Designing a minibinder for a Steroidobacter STN domain

The target is an STN domain-containing protein from Steroidobacter, and the sequence used may be just one domain of it. The site includes a strand, an adjacent helix, and further strands and loops nearby. The structures and binding effects described here are all predicted by computation, and none is measured.

Target sequence: MTKAARSLLALTFSGLIAPPATSAAERYTLHIDRQPVVRTLAELSKQTRLQIVGMFRNEGGAASRLTGPLTGEFTIECALQMLLADSDLTFVRVNANTIAVMAKPAEPEPGQRDRS

Starting binder, 94 residues: SYRVIYTYPGGRGILYVEQDERGRFRPAPPPEFPPDLEAYARRLIRDLRRAFRRYLRRVPPRYRPEVREVFREFIRAIREVFRYLRRLERRRRR

Structure prediction before any mutation:
Amino acid sequence: MTKAARSLLALTFSGLIAPPATSAAERYTLHIDRQPVVRTLAELSKQTRLQIVGMFRNEGGAASRLTGPLTGEFTIECALQMLLADSDLTFVRVNANTIAVMAKPAEPEPGQRDRS
Amino acid sequence: SYRVIYTYPGGRGILYVEQDERGRFRPAPPPEFPPDLEAYARRLIRDLRRAFRRYLRRVPPRYRPEVREVFREFIRAIREVFRYLRRLERRRRR
Repeated sequence: MTKAARSLLALTFSGLIAPPATSAAERYTLHIDRQPVVRTLAELSKQTRLQIVGMFRNEGGAASRLTGPLTGEFTIECALQMLLADSDLTFVRVNANTIAVMAKPAEPEPGQRDRS
Repeated sequence: SYRVIYTYPGGRGILYVEQDERGRFRPAPPPEFPPDLEAYARRLIRDLRRAFRRYLRRVPPRYRPEVREVFREFIRAIREVFRYLRRLERRRRR
């Protein structure tokens, strides 16, 4: 492909007009310092303008665990995966504007797999 | 006991509350209230339940009871937070 062919394809790319829904899956420029997970989630919410609703158990200091730093461009899902990677927390996308963060469900013990 | 984070639409305000073993709440920063807290709470809980039901359909059957319990506890905690927020809202409007 020549440079002219690549430029023409870039100009005809429908991304300029077609996807009004791209705002729901956008990449966000983030600058979040390392701090307790409650604070990093608050910063994520502020920098993305997404609503985060979370519930954390107090036992073991899980909500006080340090997460981050996170600097760069990320989708919201990638940012959450990175911020929650070493925690007892997971997330569920509620809708285009809201994310729920919660404790990971306990994994069944090996003998429990055969329950039906 | 648990901690709950709640942010307002658009990330304008952040509510962080901590609930002790007795069910008492401690606010971290002063909350910013939406114009109609009751309607907002109902809509959020409806959306949470819808999302949780959708998620459960993808969960392997052996994990569903535990996942369902986490979701029930989450909804219960959110309702408690909104009851607390309603009391706090009333005090500030006086």

The binder's first strand pairs with the target strand around G54, while two binder helices cover the neighbouring surface. Each round makes a few swaps in the reference, meaning the best design so far. Residues belong to the binder unless marked as the target's.

Y2, on the first strand, rests on target M55, and V70, on the second helix, lies against target M102 and P105. Is the Y2F/V70M variant predicted to bind more tightly than the starting design? No, about as tightly. Both new side chains keep the same partners, which suggests that the tyrosine hydroxyl adds little. The reference stays.

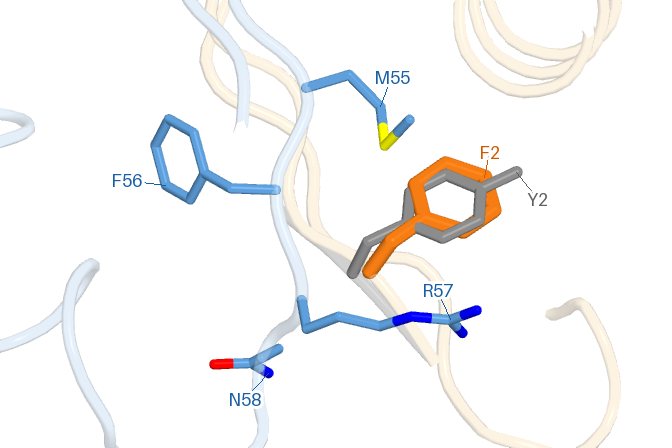
Y2F near target M55 and F56, with the old side chain gray, the new one orange and target residues blue. Throughout, dashed lines are the polar contacts of just the one model drawn; a bond that most other predictions lack is treated as absent in the text.

G10 makes a backbone hydrogen bond with target R49, A51 touches target V94, and F74 spans target V53, G54, M55, A100 and M102. What is the computed verdict on G10V/A51E/F74L: tighter, looser or the same? Looser. The binder shifts, V10 loses the hydrogen bond, and L74 keeps only target M55. Leucine may be too small for this patch, though E51 also puts a charge against nonpolar target V94.

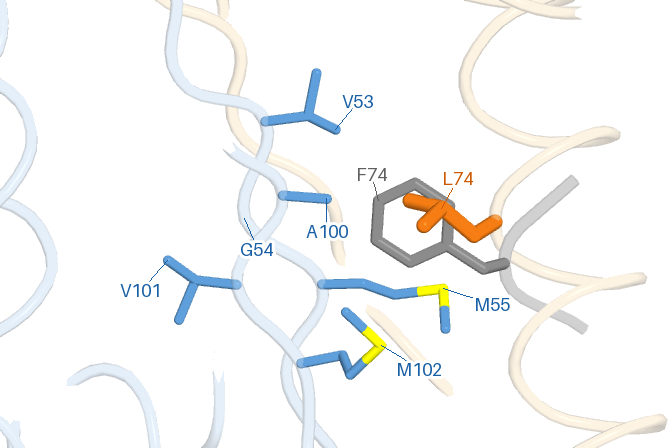
F74L with target V53, G54, M55 and M102.

T7 hydrogen-bonds to target S45 and the backbone of target I52, and Y2 still rests on target M55. Does Y2F/T7S improve predicted binding? No, it is roughly neutral. F2 keeps its contact, and S7 bonds to target S45 and the backbone of target L50. Serine retains the hydroxyl, probably the useful part of threonine here.

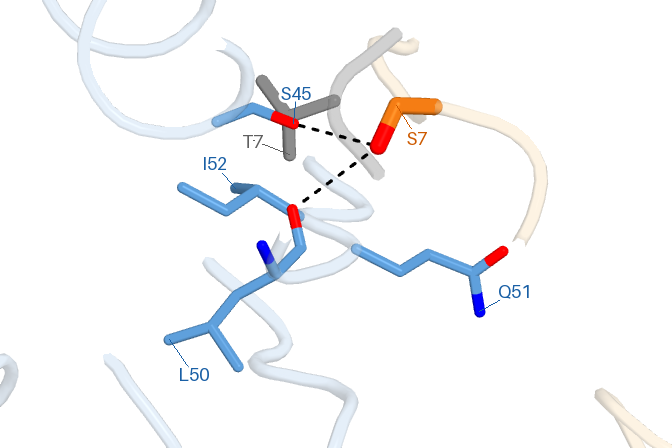
T7S with target S45, L50 and I52.

S1 has a backbone bond with target N58, F71 touches target M102, and F74 covers its broad patch. Is S1H/F71L/F74V expected to bind more tightly than the reference? No, far less tightly. H1 keeps the backbone bond, but L71 has no stable contact and V74 reaches only target M55. Shrinking both rings likely leaves the nonpolar surface poorly covered.

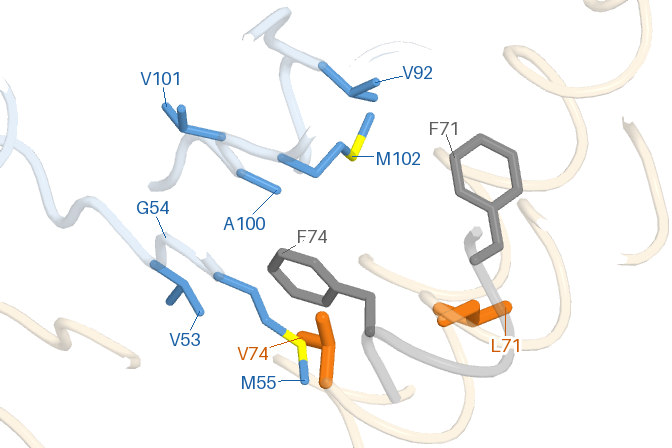
F74V and F71L with target V53, M55 and M102.

G11, in a loop, only grazes target S45, K46 and R49, while Y16, on the second strand, leans on target V38. Should G11P/Y16W come out tighter, looser or the same? Tighter, by prediction. W16 spreads over target V38, R39 and A42, as its larger ring would allow. P11 makes no lasting contact but may stiffen the loop, so either swap could be responsible. Both carry forward into the new reference.

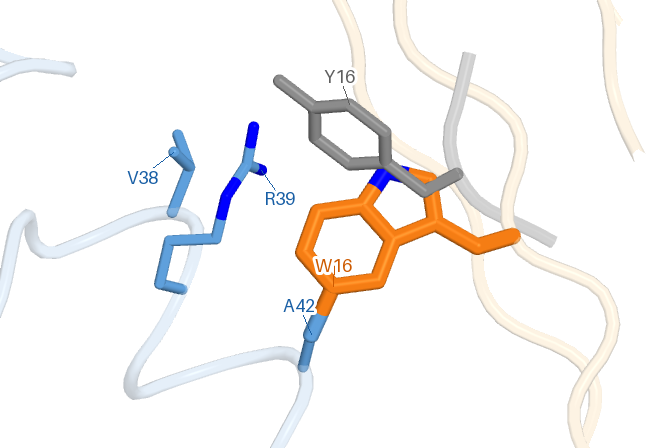
Y16W with target V38, R39 and A42, the old binder overlaid on the new pose.

Y2 now touches target M55, F56 and R57, and Y40, on the first helix, packs against and hydrogen-bonds to target Q51. Does Y2F/Y40E improve modelled binding? No, it makes little difference. F2 keeps its partners and E40 still bonds to target Q51, so the ring at 40 seems dispensable. Neither swap is kept.

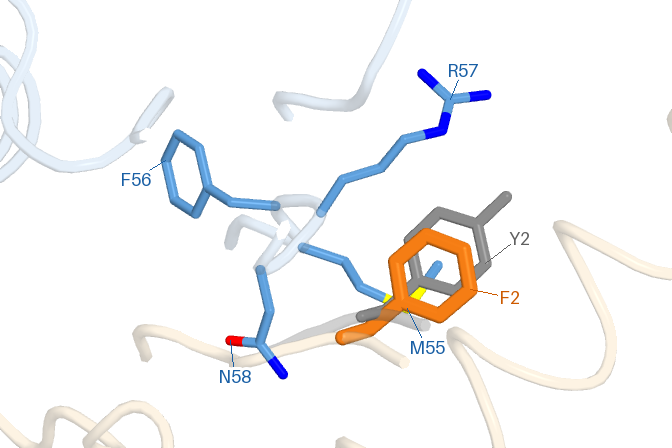
Y2F with target M55, F56 and R57.

P9 sits against target R49, L50 and Q51, I14 against target S45 and K46, and A51 against target V94. Is P9S/I14V/A51I predicted to hold more tightly? No, much less tightly. S9 retains only target R49 and V14 only target K46. I51 still meets target V94, but nearby R54 loses its bond to the backbone of target R93. Thinner packing and crowding at 51 are both plausible causes.

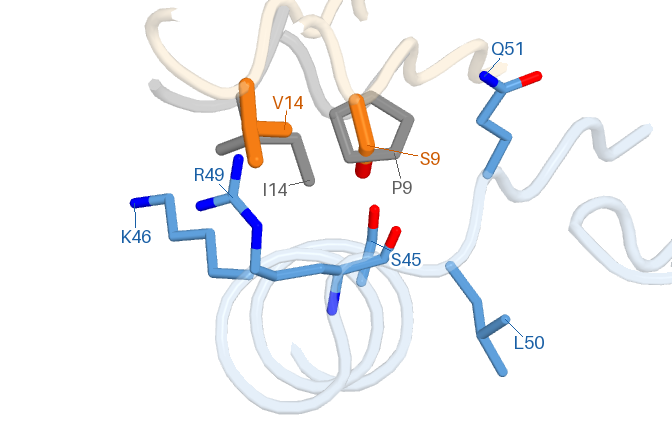
P9S and I14V with target S45, K46, R49 and Q51, the old binder overlaid on the new pose.

Y2 covers target M55 to R57, and W16 covers target V38, R39 and A42. What is the computed verdict on Y2K/W16Q? Looser. Both replacements merely brush the target. Flexible polar chains probably cannot supply the broad packing faces that the rings offer.

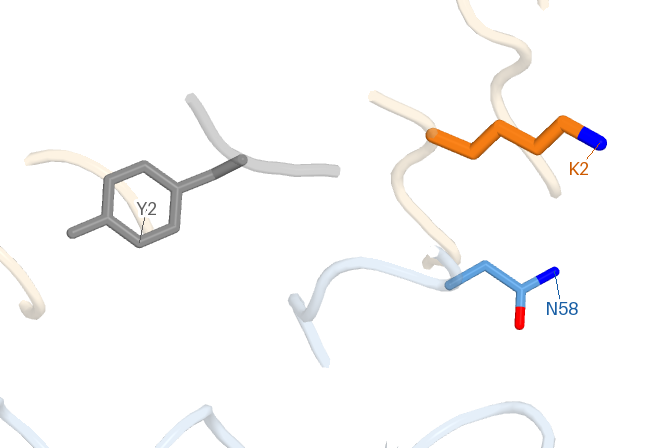
Y2K near target N58, the old binder overlaid on the new pose.

E21 touches target N58 and bonds to it through the backbone, while R62 rests on target P108. Does E21R/R62Y improve predicted binding? No, it is about neutral. R21 only skims target N58, and Y62 keeps the proline contact. These peripheral positions appear tolerant, and the reference stands.

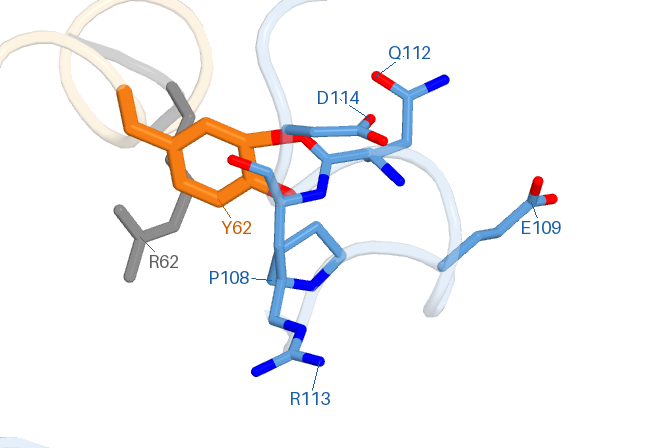
R62Y with target P108 and E109.

R3 pairs its backbone with target F56, L44 lightly touches target Q51, V53 and T98, and A51 meets target V94. Is R3Y/L44M/A51S expected to bind more tightly? No, less tightly. Yet Y3 adds packing on target V38, F56 and A63, M44 settles on target Q51 and T98, and S51 stays on target V94. R54 again loses its bond to target R93, but the contacts do not clearly explain the result.

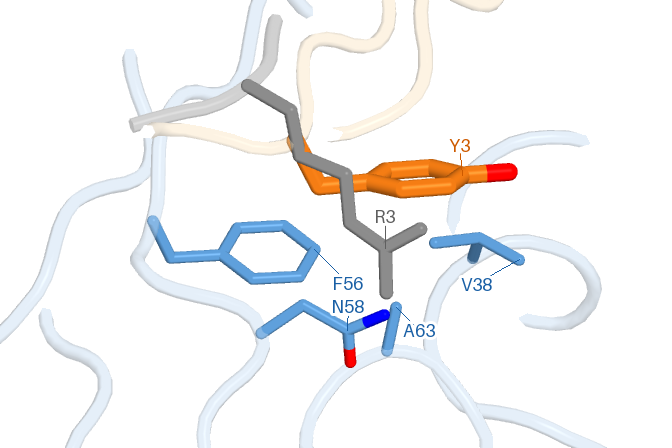
R3Y with target V38, F56 and A63, the old binder overlaid on the new pose.

I14 lies on target S45 and K46, L44 grazes the strand at target Q51 and V53, and D47 hydrogen-bonds to target N95. Is I14L/L44I/D47N tighter, looser or the same in the model? Far looser. L14 trades target K46 for R49, I44 hardly makes contact, and N47 loses the hydrogen bond. P9 also lifts off target R49 to Q51. Even conservative swaps can apparently disturb the fit, though the blame cannot be divided here.

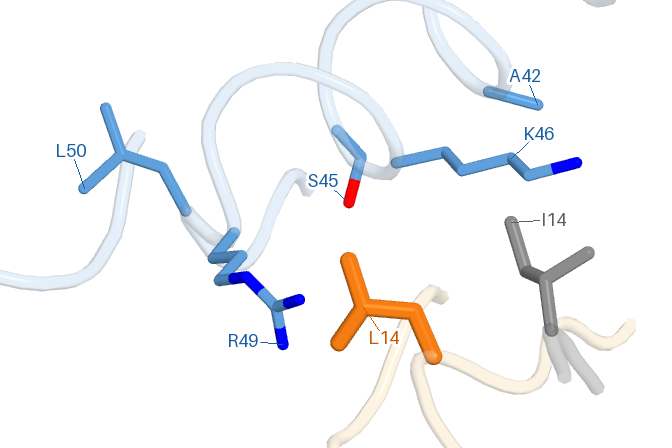
I14L with target S45, K46 and R49.

V4 brushes target G54 and M55, and I78 packs on target V53. E66 forms a salt bridge with target R57 and a hydrogen bond to the backbone of target A106. Does V4A/E66H/I78V improve predicted binding? No, it makes it worse. A4 remains marginal, H66 loses both polar links, and V78 scarcely reaches target V53. The missing charge and shorter side chain could each contribute.

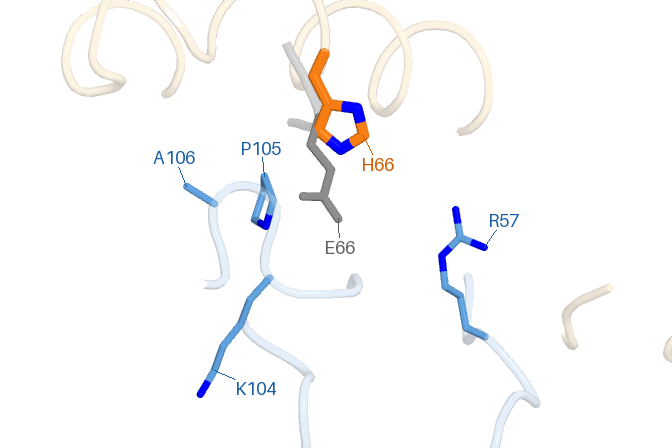
E66H with target R57, P105 and A106.

Y8 only skims target Q51, while F74 spreads from target V53 to M102. Is Y8F/F74H predicted to bind more tightly than the reference? No, far less tightly. F8 sits much as before, but H74 retains only target G54 and M55. A smaller, polar ring on this greasy patch is the likelier cause.

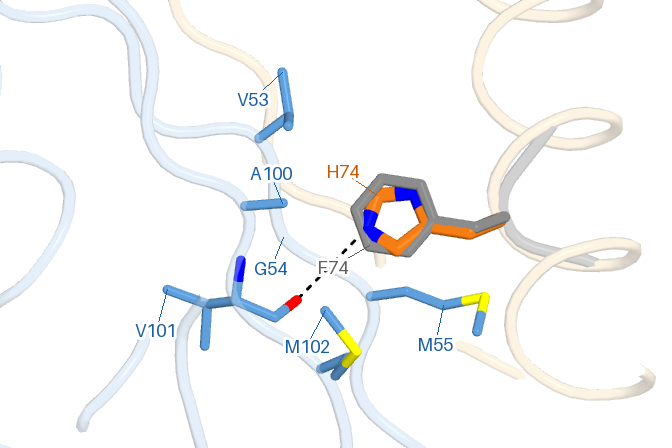
F74H with target V53, G54, M55 and M102.

Y2 lies along target M55 to R57, A51 on target V94, and E73 on target M55. What is the modelled verdict on Y2E/A51S/E73R? Looser. R73 keeps its contact, but E2 lets go of target R57 and S51 hardly touches target V94. This fits a preference for a ring at 2 and alanine at 51, without isolating either.

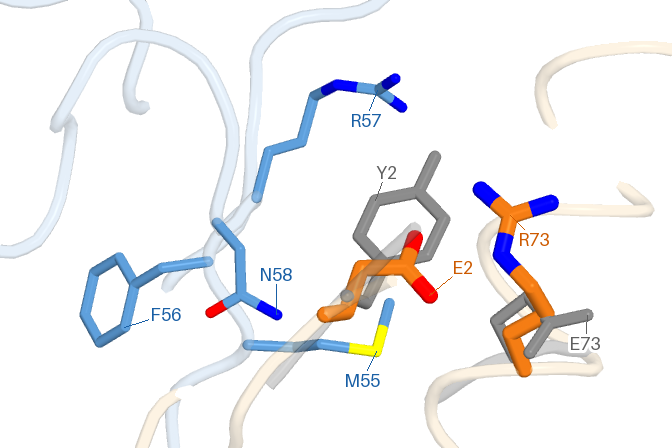
Y2E and E73R with target M55, F56 and R57.

S1 bonds to target N58 and E59, T7 to target S45 and I52, and D47 to target N95. Does S1Y/T7Q/D47N improve expected binding? No, it weakens it. All of those hydrogen bonds vanish, with Y1 resting on target R57 and Q7 on target Q51 instead. Glutamine may be too long for the space where threonine's hydroxyl sits.

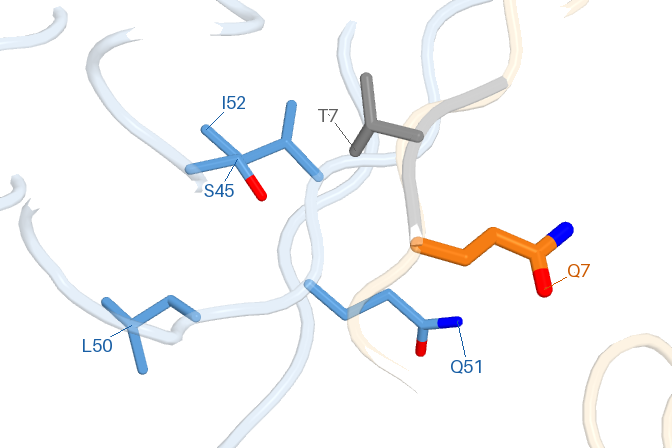
T7Q with target S45, Q51 and I52.

T7 bonds to target S45 and I52, Y40 bonds to target Q51, and V70 by now only grazes target M55. Is T7S/Y40E/V70M predicted to bind more tightly? Yes, more tightly. S7 keeps its bonds and adds a backbone bond to target Q51, which E40 and R43 also engage. M70 reaches target M102. Each swap appeared earlier in a neutral pairing with Y2F, so the gain may depend on the combination. All three enter the new reference.

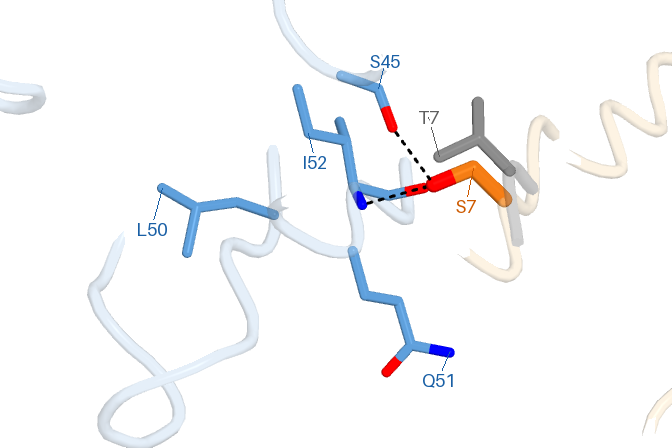
T7S with target S45, Q51 and I52.

Y6 packs on target V53, and F52 lightly touches target M102. Is Y6H/F52V tighter, looser or the same by prediction? Looser. H6 stays on target V53, but V52 has no stable contact, I5 leaves target V53, and E40 loses its bond to target Q51. The larger rings may help hold their neighbours in place.

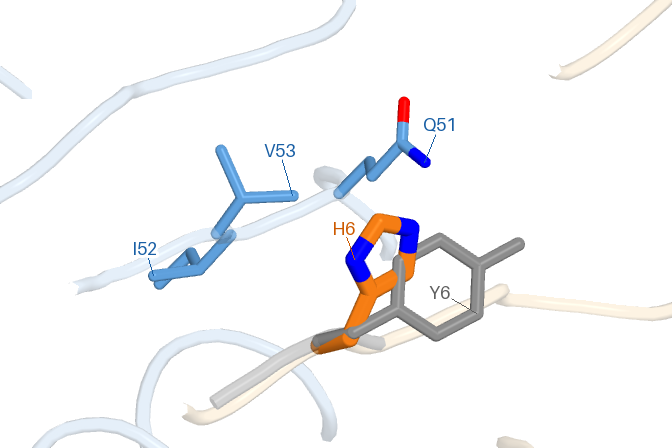
Y6H with target Q51, I52 and V53.

I5 nestles among target L41, V53, G54 and F56, and F74 covers target V53 to M55. Does I5E/F74S improve predicted binding? No, it makes it far worse. E5 keeps the backbone bond to target G54 but packs only on target V38 and F56, and S74 touches only target M55. Both swaps put polar groups on largely nonpolar surface, which likely explains the drop.

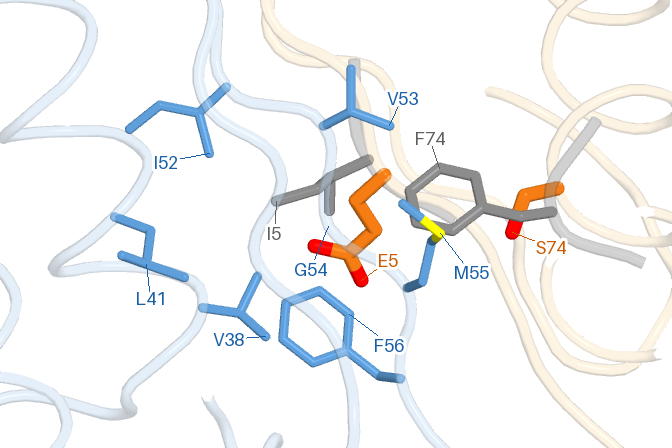
I5E and F74S with target L41, V53, M55 and F56.

The best design overall carries T7S/G11P/Y16W/Y40E/V70M. It is predicted to bind far better than the start, with a confidently modelled interface.

Final sequence: SYRVIYSYPGPRGILWVEQDERGRFRPAPPPEFPPDLEAEARRLIRDLRRAFRRYLRRVPPRYRPEVREMFREFIRAIREVFRYLRRLERRRRR

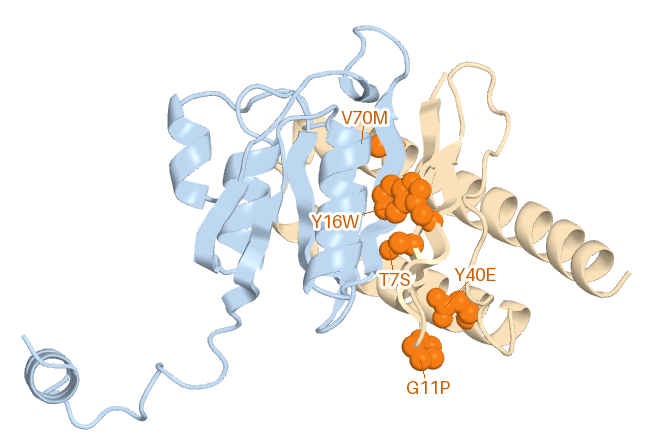
The final complex, target pale blue and binder pale orange, with changed side chains as orange spheres.

The predictions favor a binder strand paired through positions 3, 5 and 7 with target F56, G54 and I52, with nonpolar I5 and a small hydroxyl side chain at 7 for target S45. They favor F74 over target V53 to M55, since every variant replacing it fares worse, though always alongside other swaps. Around it, M70 and F71 cover target M102, and I78 meets target V53.

The predictions also favor an aromatic ring at 2, P9 and I14 packed near the end of the target helix, tryptophan at 16 after a proline-containing loop, alanine at 51 against target V94, and hydrogen bonds from E40 to target Q51 and D47 to target N95. They advise against shrinking the central nonpolar side chains, making them polar or charged, and giving up hydrogen bonds for loose packing.